How does a small protein hold on to a surface where oily and charged groups sit side by side? The target, a TlpA family protein disulfide reductase from the Bacteroidota/Chlorobiota group, poses that problem. Its loops present tryptophan, methionine and bare backbone, while its helices mix leucine and phenylalanine with acids and bases. A partner has to cover the greasy parts without stranding polar groups away from water.

The target's sequence: MTLRTLSLPIIALLLAGCGDAKNDKNAPAAGNARYVQNVSHVIEAGPAAGTKAPDFSWYDGNGAKVSLSEVAKDRPVLINFWATWCGPCVREIPDLVALNEEYAAKGALIIGVSVDQDDDALTLVSDFAKEKGMTYPVIIDNGGIAKAYGGIQGIPTTFYVDRNGVIRNTLVGMRDKETFAKEFDAVM

The starting design, a 65-residue minibinder: ELEILFDFFFPNEDGSNNGKYSPKEMMKELGVSTFKELFEKLDKFWEENKDEYYKKRKERLKKKK

All structures and binding outcomes here are computed by a model, and none is measured in an experiment. Each mutant is made from the running best, initially the starting design, and compared with it.

Problem: What does F39Y, which adds a hydroxyl to a ring in the binder's third helix, do?

Solution: It is predicted to make binding far worse. Binder F39 lies against target F128, E131 and K132, but with tyrosine the model cannot place the binder reliably. The hydroxyl may be crowded there, or buried without a hydrogen-bond partner.

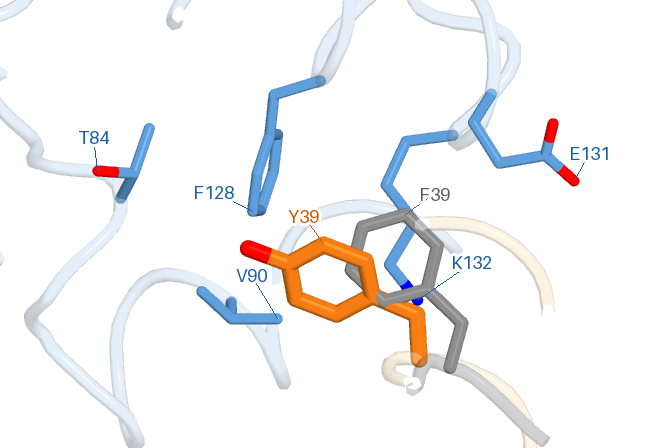
F39Y overlaid on the earlier pose, with the old side chain gray, the new one orange and target T84, V90, F128, E131 and K132 blue. Throughout, dashed lines are the polar contacts of just the one model drawn; the description keeps to bonds found in a majority of the models.

Problem: How does a small amide fare at the same position, in F39N?

Solution: This mutant is far less likely to bind, by the model. No dependable complex emerges. Asparagine is probably too short and polar to cover target F128 and the hydrocarbon stems of E131 and K132.

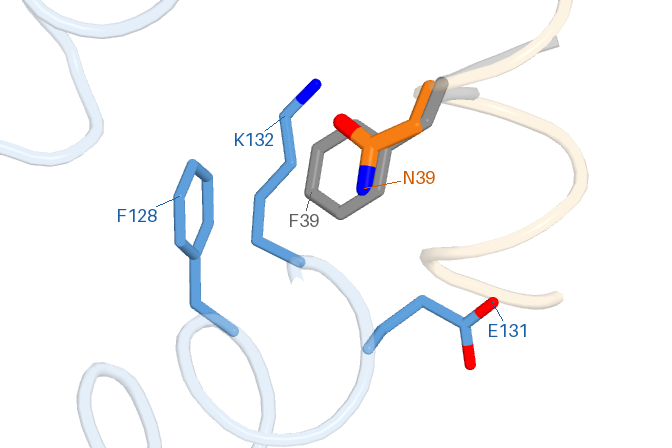
F39N overlaid on the earlier pose, beside target F128, E131 and K132.

Problem: What happens with F8K/W46Q/R57I, spanning the first and third helices?

Solution: Predicted binding is far worse, with no clear placement. Previously, binder F8 covered target W85, C86, G87 and V90, binder W46 leaned on target R91, and binder R57 hydrogen-bonded to the backbone of target M174. Trading aromatic rings for polar chains plausibly costs packing, though no swap can be blamed individually.

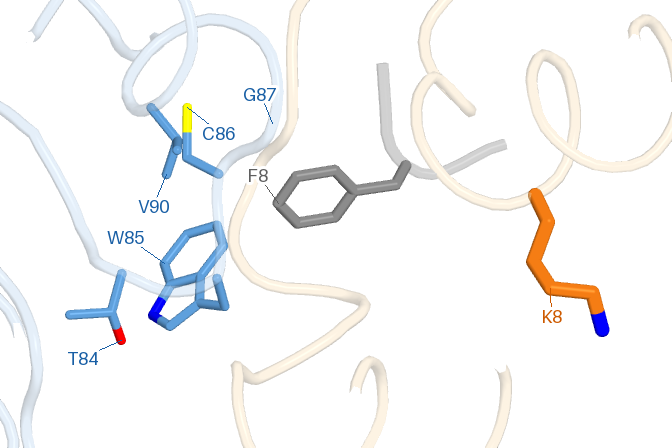
F8K overlaid on the earlier pose, with target T84, W85, C86, G87 and V90.

Problem: What about N17Y, in the loop after the binder's first helix?

Solution: The swap is predicted to be helpful, and this mutant becomes the running best. Binder N17 had no lasting contact, whereas Y17 rests on target P88, which binder P11 stops touching. Aromatic faces pair well with proline rings, so tyrosine may be the better cover.

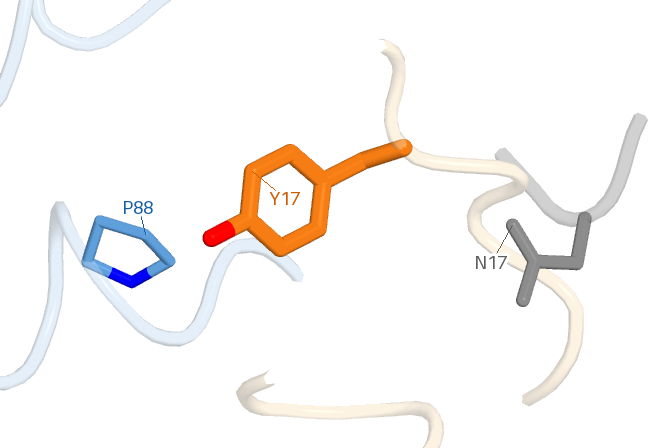
N17Y beside target P88, with the old binder overlaid on the new pose.

Problem: How does M26Q, in the second helix, affect the design?

Solution: It is predicted to bind worse. Binder M26 had no consistent partner on the target, and Q26 only grazes target W85. Elsewhere, binder F35 loses target L124, so a marginal new contact may come at the price of shifted packing.

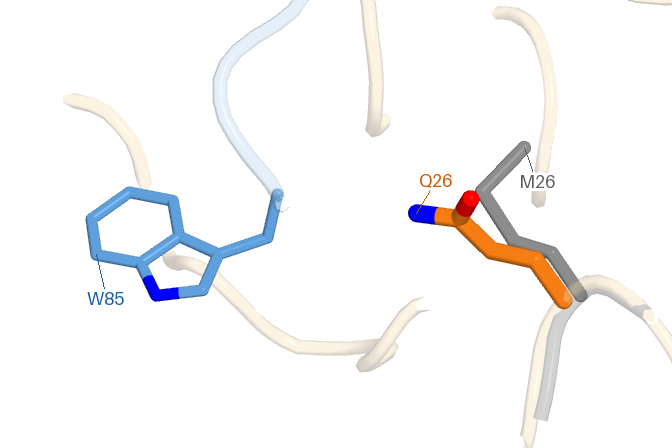
M26Q next to target W85.

Problem: What follows from K36E/F39L/Y54F, all in the third helix?

Solution: By the model, binding becomes far less likely, and the binder's position is uncertain. Binder K36 had rested on target E131, F39 on the patch around target F128, and Y54 on target M174. Glutamate could repel E131, and leucine lacks a flat aromatic face, but these effects cannot be separated.

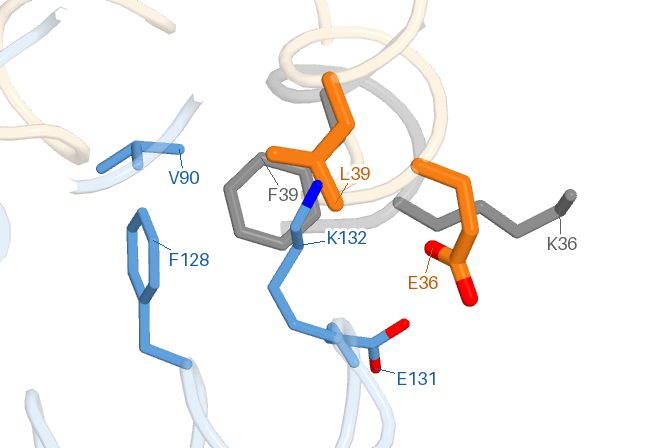
F39L and K36E with target V90, F128, E131 and K132.

Problem: What does a positive charge do in F39R?

Solution: The swap is predicted to be very harmful. Arginine could in principle pair with target E131, yet no trustworthy arrangement appears. Together with the tyrosine and asparagine results, this suggests that the spot beside target F128 prefers a wholly nonpolar ring.

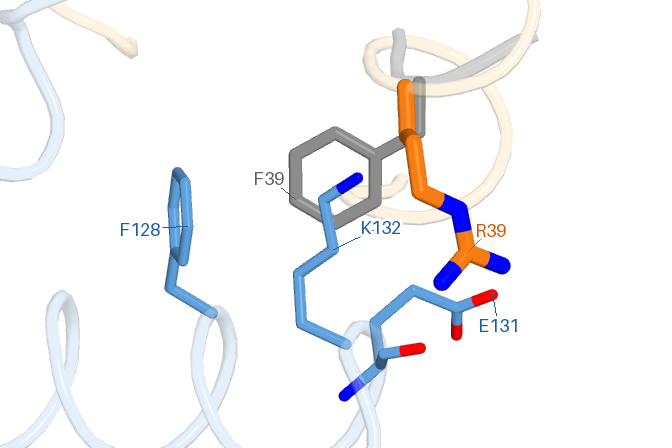
F39R overlaid on the earlier pose, near target F128, E131 and K132.

Problem: One helical turn away, how does F35Q fare?

Solution: The mutant is predicted to bind far worse. Binder F35 spreads over target L124, D127, F128 and E131, and with glutamine the model finds no convincing fit. A flexible amide probably cannot replace that broad hydrophobic cover.

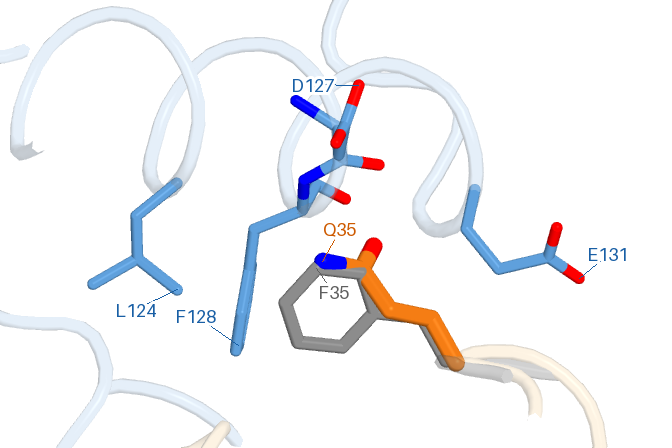
F35Q overlaid on the earlier pose, with target L124, D127, F128 and E131.

Problem: And what of lysine there, in F35K?

Solution: It too is far less likely to bind, by the model, and has no settled placement. Target D127 and E131 might seem to invite a positive charge. The inference is that this position depends on nonpolar packing despite its acidic neighbors.

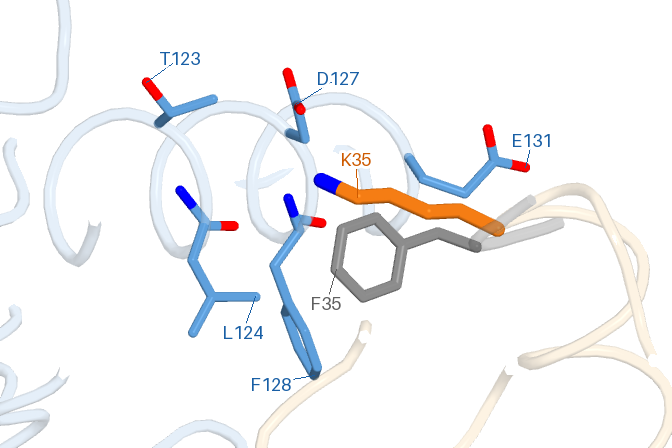
F35K overlaid on the earlier pose, with target T123, L124, D127, F128 and E131.

Problem: What comes of the smaller side chains in F8V/P23A/K24N, in the first and second helices?

Solution: The combination is predicted to be harmful. Binder V8 keeps the backbone hydrogen bond to target G87 but loses the ring's packing on W85, C86, G87 and V90. Binder P23 sat against target T84, W85 and L124, while A23 merely brushes T84 and L124. At binder position 24, a salt bridge to target D120 becomes a hydrogen bond. These losses may add up.

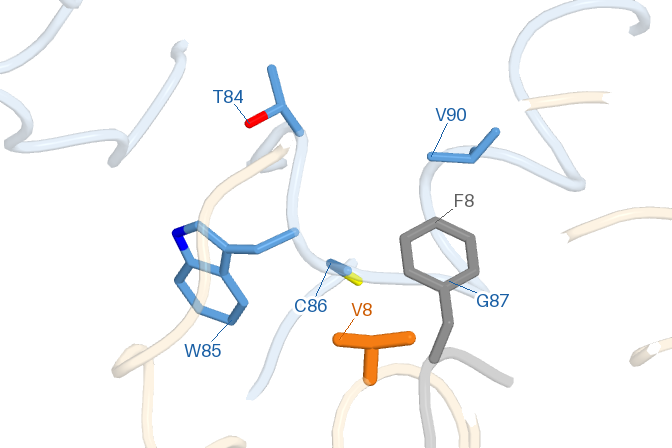
F8V with target T84, W85, C86, G87 and V90.

Problem: How does the third helix take F35M/K36R/D43M?

Solution: Binding is predicted to be far worse, and the complex is left ill defined. Binder F35 had covered the patch around target F128, K36 had met target E131, and D43 had skimmed target R91 and K132. Earlier swaps make the loss of F35 a reasonable suspect, although methionine is not tested alone.

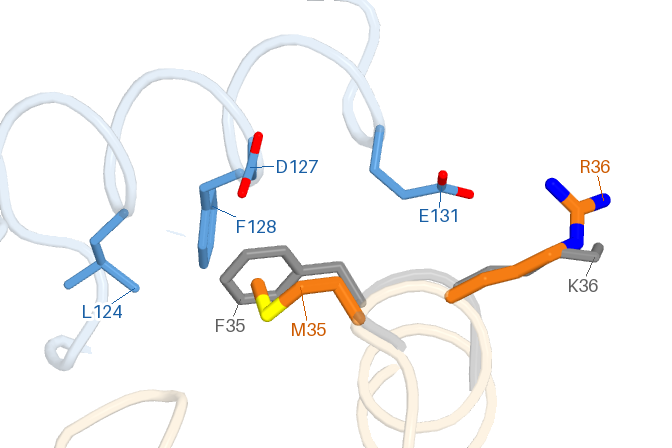
F35M and K36R overlaid on the earlier pose, with target L124, D127, F128 and E131.

Problem: What does the longer polar side chain of S16Q do in the binder's loop?

Solution: This mutant is predicted to bind better and takes over as the running best, carrying N17Y with it. Neither S16 nor Q16 touches the target consistently at this stage, so the contacts do not explain the gain.

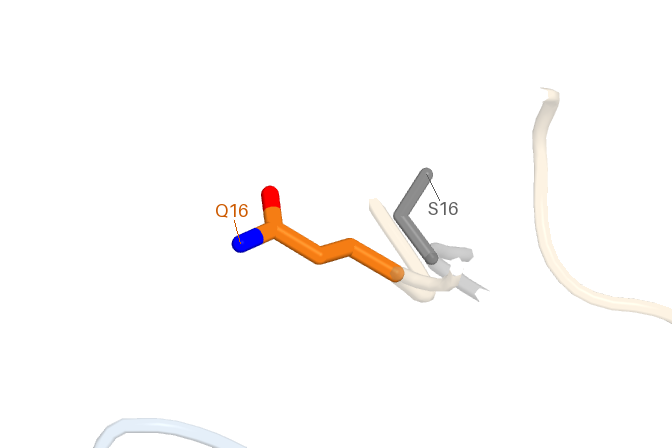
S16Q, with no target residue near enough to draw.

Problem: What is the effect of R57L, late in the third helix?

Solution: The model makes it less likely to bind. Binder R57 hydrogen-bonded to the backbone of target M174, despite sitting near the like charge of target R175. Leucine removes that repulsion but loses the bond and finds no stable contact, while binder F35 slips off target L124. In this setting the losses apparently outweigh the relief.

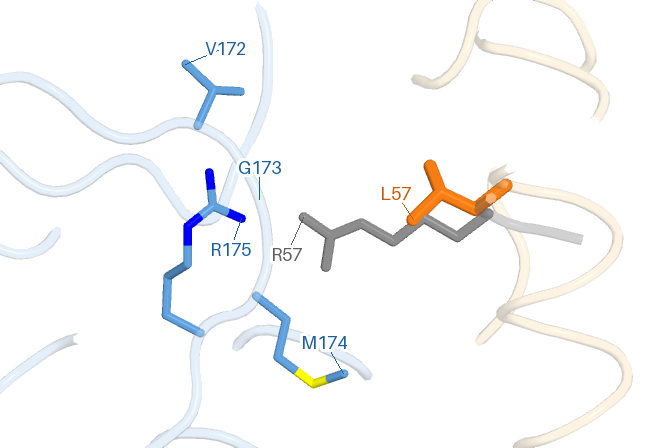
R57L with target V172, G173, M174 and R175.

Problem: How does F9L/F39Y/W46F, which alters aromatics in the first and third helices, turn out?

Solution: It is predicted to be very harmful, leaving no reliable binding geometry. Binder F9 had lain against target G87 and R91, F39 against the F128 patch, and W46 against target R91 and M174. F39Y was very damaging alone and may suffice here, so little can be concluded about its companions.

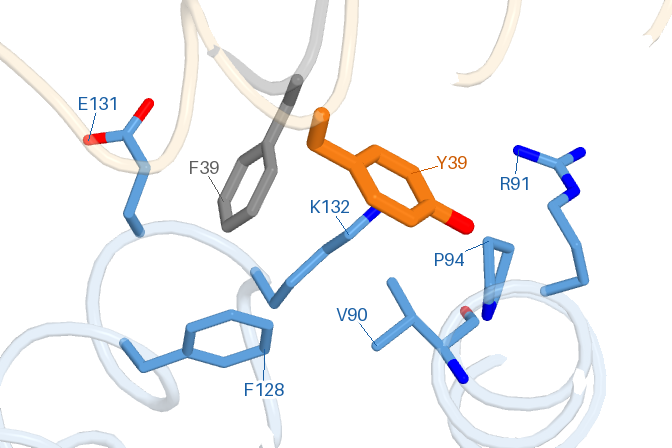
F39Y overlaid on the earlier pose, with target V90, R91, P94, F128, E131 and K132.

Problem: What happens with a swap in each helix, F8I/M26Q/R57L?

Solution: The mutant is more likely to bind, by the model, and all three swaps enter the running best. Binder I8 gives up the ring's packing but retains the backbone hydrogen bond to target G87. Binder Q26 lightly touches target T84 and W85, and L57 settles on target G173 in place of arginine's bond to M174.

Other contacts shift too. Binder Y17 gains packing on target C86 and a hydrogen bond to the backbone of I155, and binder F9 moves from target R91 to P88. Binder K24 loses its salt bridge to target D120, and binder F35 loses target L124. A closer fit around the target's loops may outweigh those losses. M26Q and R57L were each predicted to be harmful alone, which suggests that context matters, but F8I is never isolated and cannot take the credit.

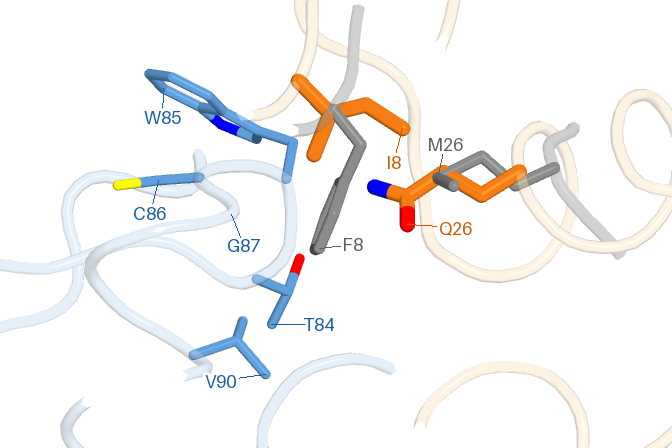
F8I and M26Q with target T84, W85, C86, G87 and V90.

Problem: What does removing a charge from the third helix do, in D43N?

Solution: The swap is predicted to be harmless but brings no clear gain, so the running best keeps D43. Aspartate and asparagine both make only glancing contact with target R91, suggesting that this charge contributes little.

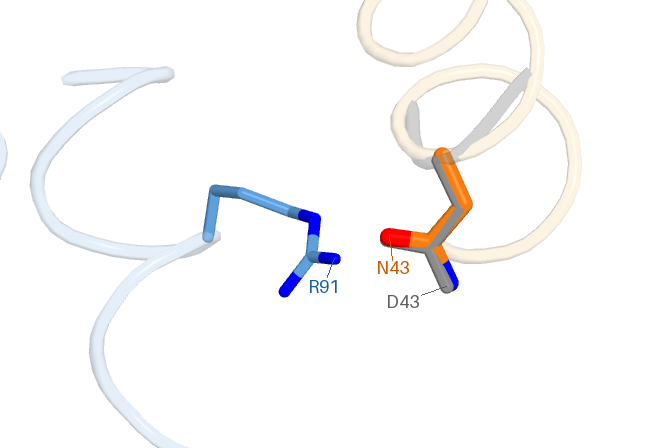
D43N beside target R91.

Problem: How does E47L, a turn farther along that helix, compare?

Solution: Predicted binding is about the same, and E47 stays. Binder E47 forms a salt bridge with target R91, while leucine makes no persistent contact. The bridge may earn little because water competes for both charges.

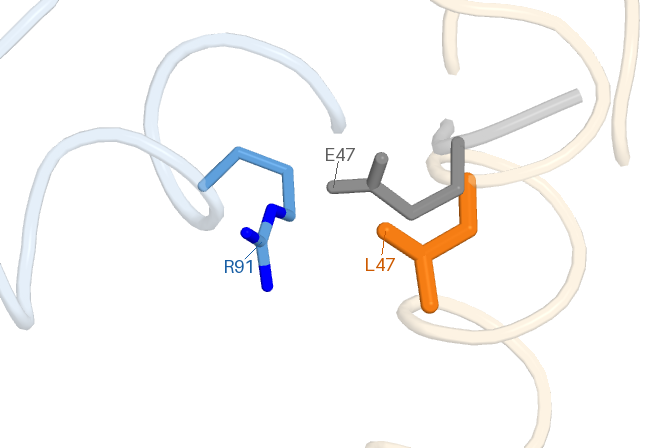
E47L beside target R91.

The overall best is the starting design with F8I/S16Q/N17Y/M26Q/R57L. It is predicted to bind far better than the start, and the model is confident about its interface.

Its sequence: ELEILFDIFFPNEDGQYNGKYSPKEQMKELGVSTFKELFEKLDKFWEENKDEYYKKLKERLKKKK

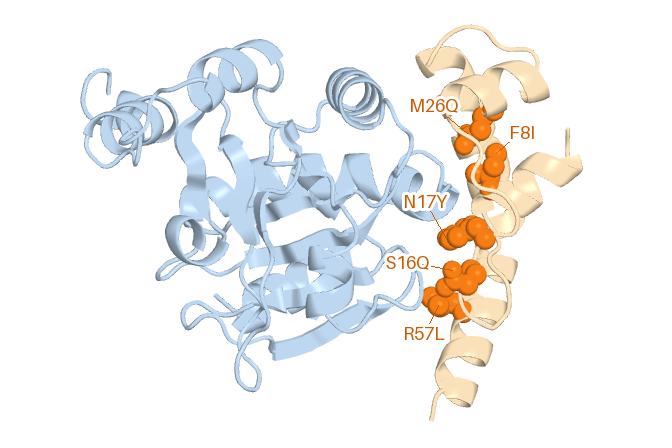
The whole final complex, with the target pale blue, the binder pale orange and side chains that differ from the start as orange spheres.

The predictions favor, above all, phenylalanine at binder positions 35 and 39. In the final complex both rings meet target F128, with F35 also reaching E131 and F39 reaching V90 and K132. They also favor tyrosine at binder position 17, which lies against target W85, C86, P88 and I155 and hydrogen-bonds to the I155 backbone. Glutamine is preferred to serine at position 16, where it ends up bonding to the backbone of target Q153, though that bond was not seen when the swap first helped.

Around these, the modelled interface uses mostly rings and nonpolar chains: binder F9 on target G87 and P88, P23 on target T84, L124 and F128, W46 on target R91 and M174, and Y53 on target P88 and M174. Their individual worth is untested. Binder position 8 keeps its backbone bond to target G87 with phenylalanine, valine or isoleucine, and I8, Q26 and L57 are supported only as a set. The acids at binder positions 43 and 47 each appear dispensable. What the predictions most clearly warn against is a polar or charged side chain at 35 or 39, even one extra hydroxyl at 39, however inviting the nearby target charges look.